An exposed strand edge poses a particular chemical problem: its backbone offers hydrogen bonds, but a partner must also accommodate the greasy and charged side chains around it. The target here, an acetyltransferase (GNAT) domain-containing protein from Bacillota, presents such an edge to a 94-residue minibinder.

Target sequence: MEHDYFVKCNGFILRPLRKSDLELLRKWRNSDNIRIWFLNQGIIDTNQQMKWFEKYVRKHNDLMFIIEETEELMRPVGAVALYNIDDHLLEAEFGRLMIGDSEARGKYLGLKVTKALCDFGFNTLKLKKIYLEVYEDNKPAIKIYKKCGFQYEREYIKNRRKIIVMQKMAERVMENEKED

Starting binder: DAVVVLGDGEDRDIGRRLSALFERFGADPDSLPGQLVRVAVPFLLGIASSASARLRDELRRDPRGRRRVAALEAANAEGDPDRVIDALERVVTS

At the start, binder Val4 and Leu6 pair backbone to backbone with target Lys8 and Phe6, while three binder helices cover the neighbouring surface. Every structure and every change in binding described here is computed, not measured. Each variant is made from, and compared with, the best design so far, called the parent.

## Variant 1: F22K

Does F22K improve binding to the target?

Result: No, predicted binding is far worse. Phe22, in the binder's first helix, rests against target Phe6 and Arg15. With lysine there, the binder cannot be placed reliably. A likely reason is that aromatic packing gives way to a positive charge beside an arginine.

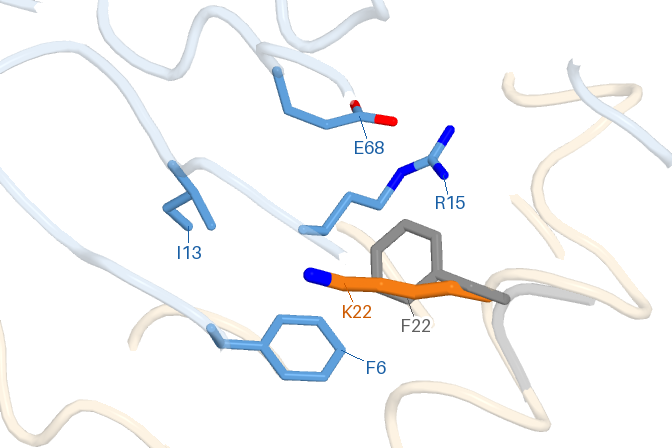
F22K laid onto the parent's pose, with the old side chain gray, the new one orange, and target Phe6, Ile13, Arg15 and Glu68 blue. Throughout, dashed lines are the polar contacts of just the one model drawn; the text counts only contacts that most of the models share.

## Variant 2: A2P and L45F

Do A2P and L45F together compromise binding?

Result: They don't; they strengthen predicted binding, and this becomes the parent. In the second helix, binder Leu45 touches target Lys8 and Ile13, whereas Phe45 touches Lys8 and Phe6. Binder Leu55 also gains contact with target Met74. Position 2 only grazes target Lys8 and Cys9 either way. The new aromatic contact is a plausible cause, but neither mutation is tested alone.

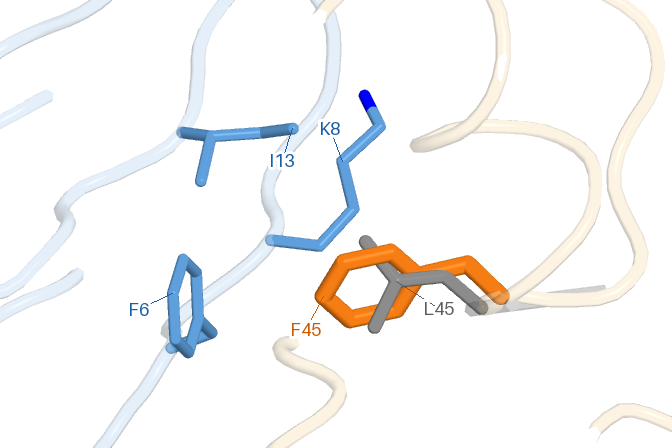
L45F with target Phe6, Lys8 and Ile13.

## Variant 3: E23D

How does E23D affect the binder's recognition of the target?

Result: Predicted recognition improves, and the mutation is kept. Both acids, on the first helix, form a salt bridge with target Arg18. The shorter aspartate gives up contact with target Lys19 but adds a hydrogen bond to the Ser20 side chain, suggesting that its reach suits this polar patch better.

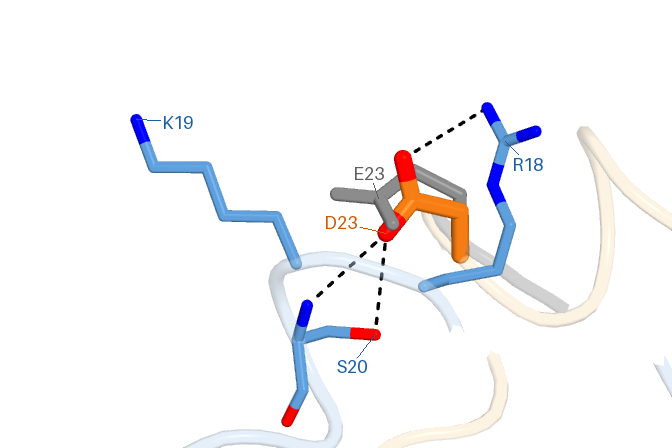
E23D with target Arg18, Lys19 and Ser20.

## Variant 4: D8Q

Does D8Q weaken the interaction?

Result: No, the modelled interaction is essentially unaffected, and the parent stays. Asp8, in a binder loop, lies against target Tyr5 and Thr124, which glutamine only brushes. Binder Leu55 also leaves target Met74. Neither these contacts nor the charge appears to matter much.

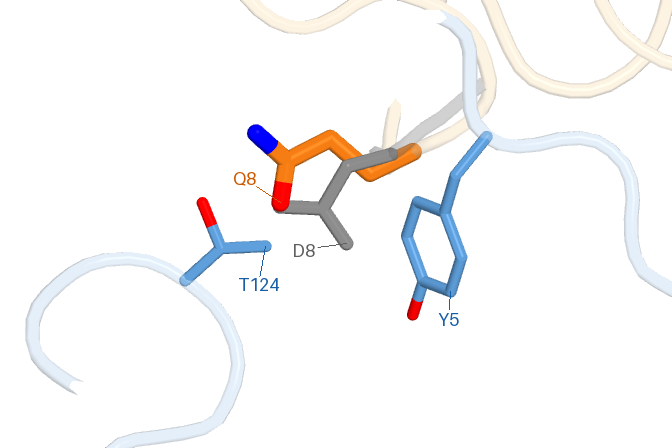
D8Q with target Tyr5 and Thr124.

## Variant 5: L6Q, R38I and S52F

Weaker or stronger: the binder with L6Q, R38I and S52F?

Result: Much weaker in the prediction, with no dependable bound arrangement. In the parent, Leu6 pairs with target Phe6, Arg38 forms a salt bridge with target Glu68 and touches Met74, and Ser52 skims that methionine. Losing the bridge, making the strand more polar or adding bulk could each be responsible.

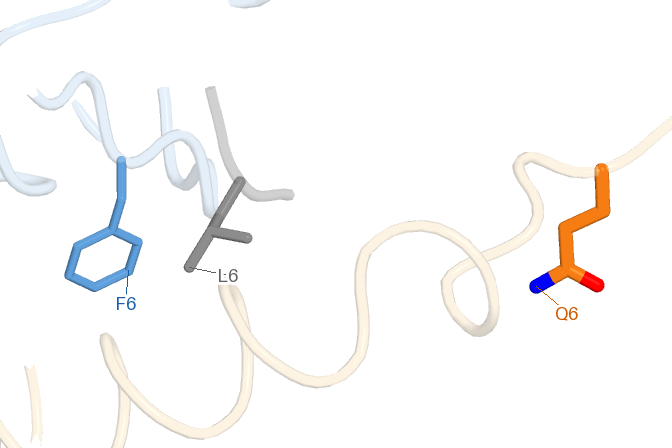
L6Q laid onto the parent's pose, with target Phe6.

## Variant 6: G15L

Does G15L improve binding?

Result: No, it makes predicted binding worse. Gly15, in the binder's first helix, scarcely reaches target Asp4 and Phe6. Leucine does pack against Phe6, but binder Phe22 loses that ring, and binder Arg54 loses its hydrogen bond to target Glu71. Despite new contacts elsewhere, the bulky side chain seems to shift the binder into a poorer fit.

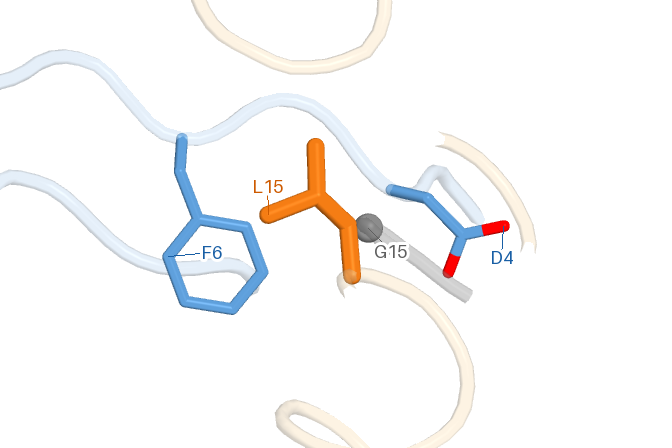
G15L with target Asp4 and Phe6.

## Variant 7: V4I, L6F and F22A

Is binding compromised by V4I, L6F and F22A?

Result: Yes, predicted binding is severely compromised, and no trustworthy pose emerges. Both strand residues that pair with target Lys8 and Phe6 grow larger, while binder position 22 loses the ring that meets target Phe6 and Arg15. That loss fits the F22K result, although crowding along the strand may contribute.

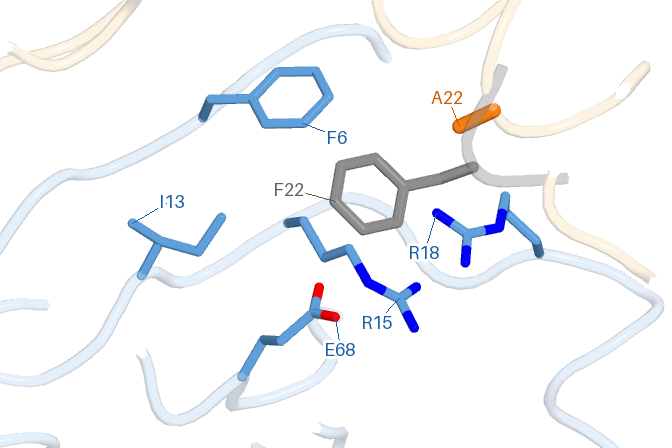
F22A with target Phe6, Ile13, Arg15, Arg18 and Glu68.

## Variant 8: S19H and A27T

What do S19H and A27T do to recognition?

Result: Predicted recognition suffers greatly. Binder Ser19 touches target Phe6 and hydrogen bonds to Arg18; histidine keeps both contacts and also reaches His3, Asp4 and Pro16. In the binder's following loop, Thr27 hydrogen bonds to target Ser20, which alanine hardly touches. Binder Asp23, however, loses its hydrogen bonds to Ser20, so the added contacts may displace more valuable ones.

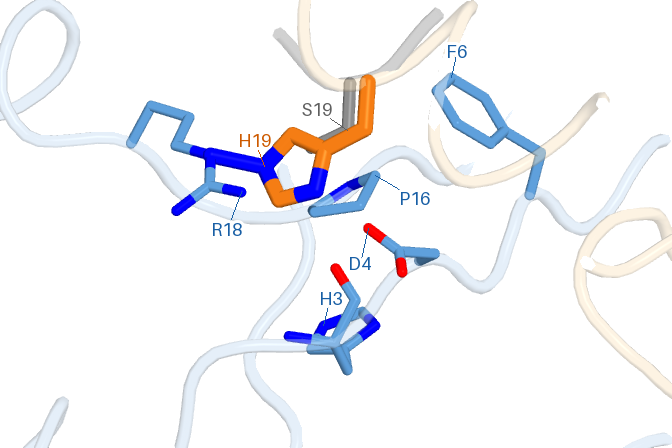
S19H with target His3, Asp4, Phe6, Pro16 and Arg18.

## Variant 9: L6E and D23Y

Do L6E and D23Y weaken the interaction?

Result: Yes, the computed interaction is far weaker. Binder Glu6 loses the backbone pairing with target Phe6, and binder Val4 loses its pairing with Lys8. Binder Tyr23 lies across target Arg18, Lys19 and Ser20 without aspartate's salt bridge or side-chain hydrogen bonds. Two regions are disturbed at once, so the blame cannot be divided.

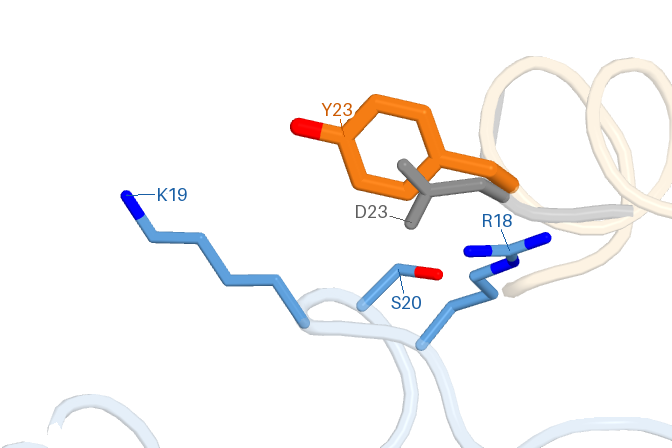
D23Y with target Arg18, Lys19 and Ser20.

## Variant 10: L18F

Weaker or stronger: the binder with L18F?

Result: Weaker, as modelled. Either side chain packs against target Phe6 from the first helix. With the larger one, binder Ser19 gains contact with target Asp4, but binder Asp23 loses a hydrogen bond to the Ser20 backbone and binder Leu55 leaves target Met74. The ring may nudge the helix out of position.

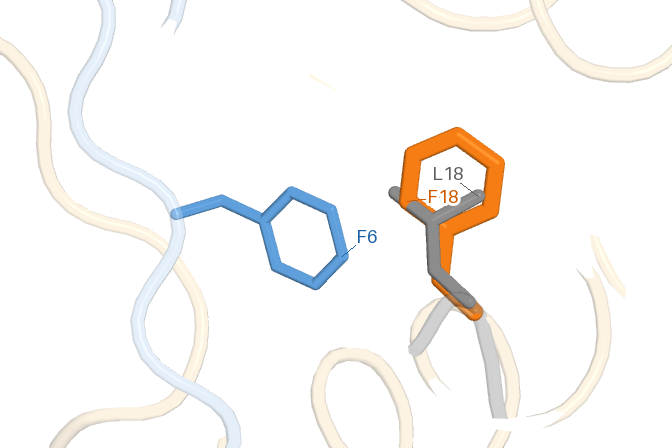
L18F with target Phe6.

## Variant 11: D1N

Does D1N improve binding?

Result: No, it is predicted to be roughly neutral, and Asp1 stays. The binder's first residue trades contact with target Asn10 for a faint touch on Asp119, while binder Val3 gains contacts with target Val7 and Asp119. The terminus seems able to rearrange at little cost.

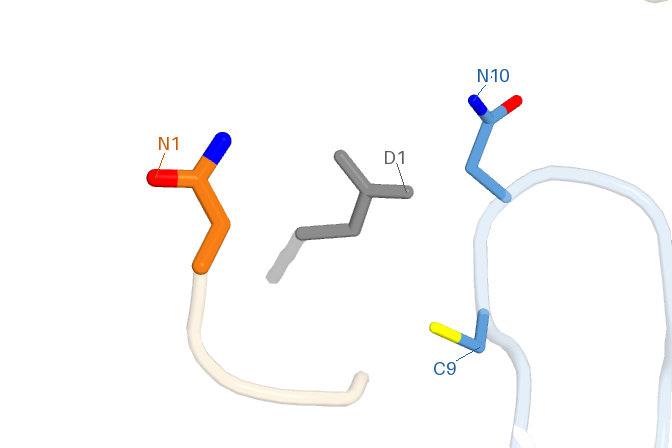
D1N with target Cys9 and Asn10.

## Variant 12: S19A

Does S19A compromise binding?

Result: It doesn't; predicted binding strengthens, giving a new parent. Alanine keeps the packing against target Phe6 but gives up serine's hydrogen bond to Arg18. Binder Val3 also gains contacts with target Val7, Cys9 and Asp119. A small, nonpolar, helix-favoring residue beside the ring is probably worth more than the lost bond.

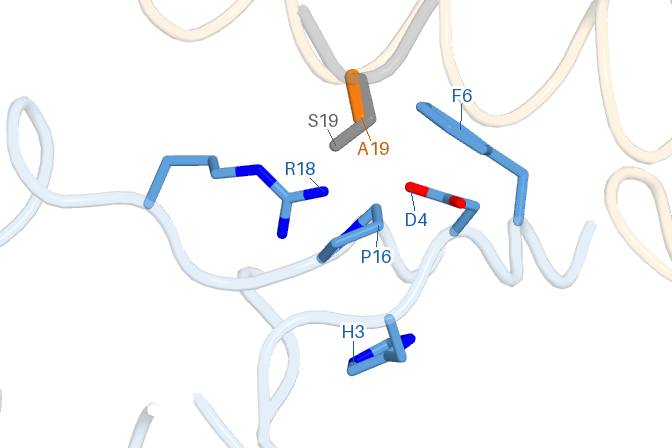
S19A with target His3, Asp4, Phe6, Pro16 and Arg18.

## Variant 13: D8Q

With Ala19 now in the binder, how does D8Q affect recognition?

Result: Predicted recognition looks essentially the same, and the mutation is not kept. Glutamine again draws back from target Tyr5 and Thr124, while binder Asp1 regains target Asn10. The repeat suggests that this loop contact is peripheral.

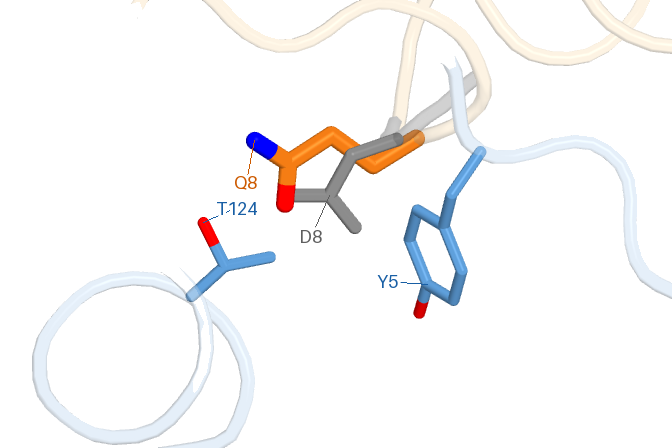
D8Q with target Tyr5 and Thr124.

## Variant 14: G15A, S50R and D80S

Do G15A, S50R and D80S weaken the interaction?

Result: No, the modelled interaction tightens, and all three are carried forward. Binder Ala15 settles against target Asp4 and Phe6, which glycine hardly reaches. Binder positions 50 and 80 make no lasting target contact before or after. A methyl group may fill a space too small for leucine, but the other mutations alter the binder's charge and could share the credit.

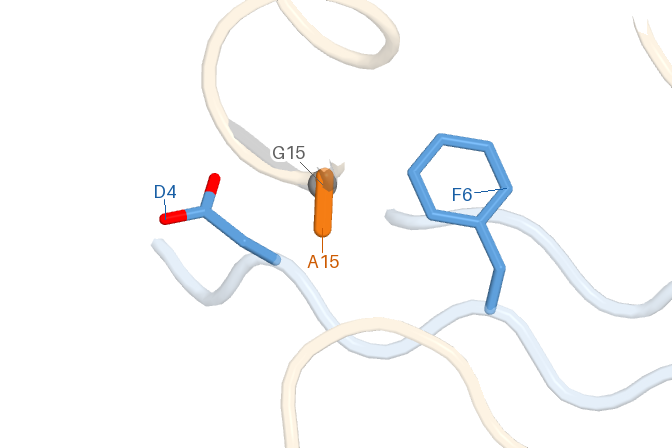
G15A with target Asp4 and Phe6.

## Variant 15: V3R, F22D and A27H

Weaker or stronger: the binder with V3R, F22D and A27H?

Result: Far weaker, by prediction. Binder Arg3 abandons valine's packing against target Ala116 and Asp119, and binder His27 remains marginal. Binder Asp22 leaves target Phe6 and Arg15 for a salt bridge with Arg18, while binder Asp23 loses its packing against that arginine. The new bridge apparently cannot repay the combined losses.

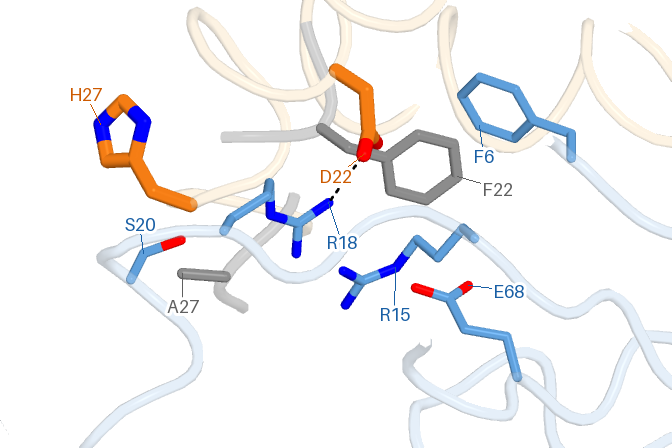
F22D and A27H with target Phe6, Arg15, Arg18, Ser20 and Glu68.

## Variant 16: P2E

Does P2E improve binding?

Result: No, the predicted effect is roughly neutral, so Pro2 stays. Proline skims target Lys8 and Cys9, and glutamate adds only a glancing contact with Asn10. No salt bridge forms with the lysine, which may explain why the charge brings nothing.

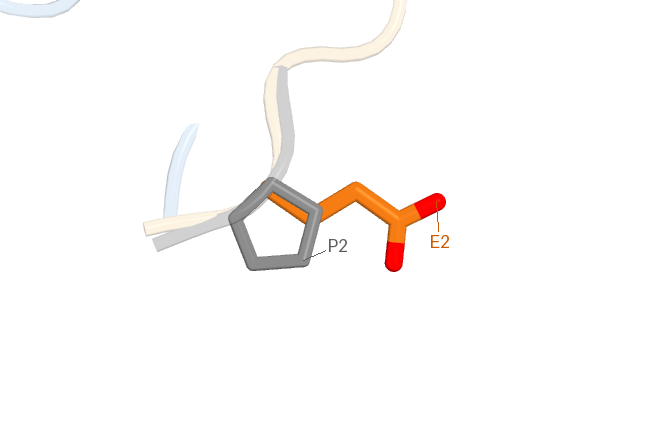
P2E, with no target residue close enough to be drawn.

## What the target asks of a binder

The best design is variant 14, which carries A2P, G15A, S19A, E23D, L45F, S50R and D80S. It is predicted to bind far better than the start, with a confidently modelled interface.

Final binder: DPVVVLGDGEDRDIARRLAALFDRFGADPDSLPGQLVRVAVPFLFGIASRASARLRDELRRDPRGRRRVAALEAANAEGSPDRVIDALERVVTS

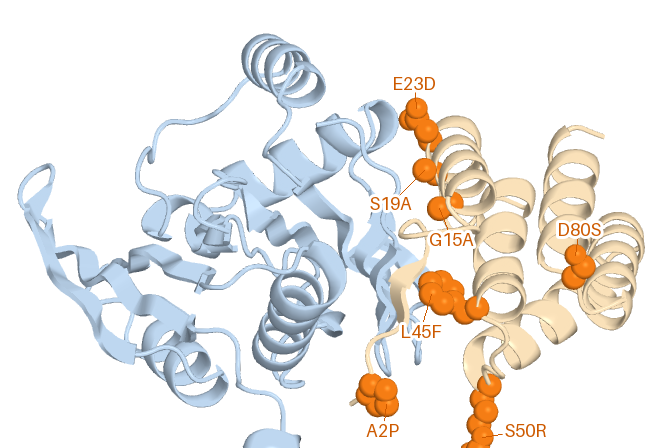
The final complex, with the target pale blue, the binder pale orange and side chains that differ from the start as orange spheres.

The predictions favor a closely fitted nonpolar cluster around target Phe6: phenylalanine at binder positions 22 and 45, leucine at 6 and 18, and alanine at 15 and 19. Single mutations support the choices at 18, 19 and 22; the others rest on combined changes.

Around that cluster, the favored designs keep binder Val4 and Leu6 paired with the target strand and place a short acid, Asp23, beside target Arg18 and Ser20. They also retain binder Arg38 against target Glu68, though that bridge is never tested alone. Binder positions 1, 2 and 8 tolerate the substitutions tried.

The predictions argue against replacing the ring at binder position 22 or adding much bulk at 15 or 18, and less directly against polar residues at 6 and large ones at 19 or 23. On this surface they favor side chains sized to their space over those that simply make more contacts.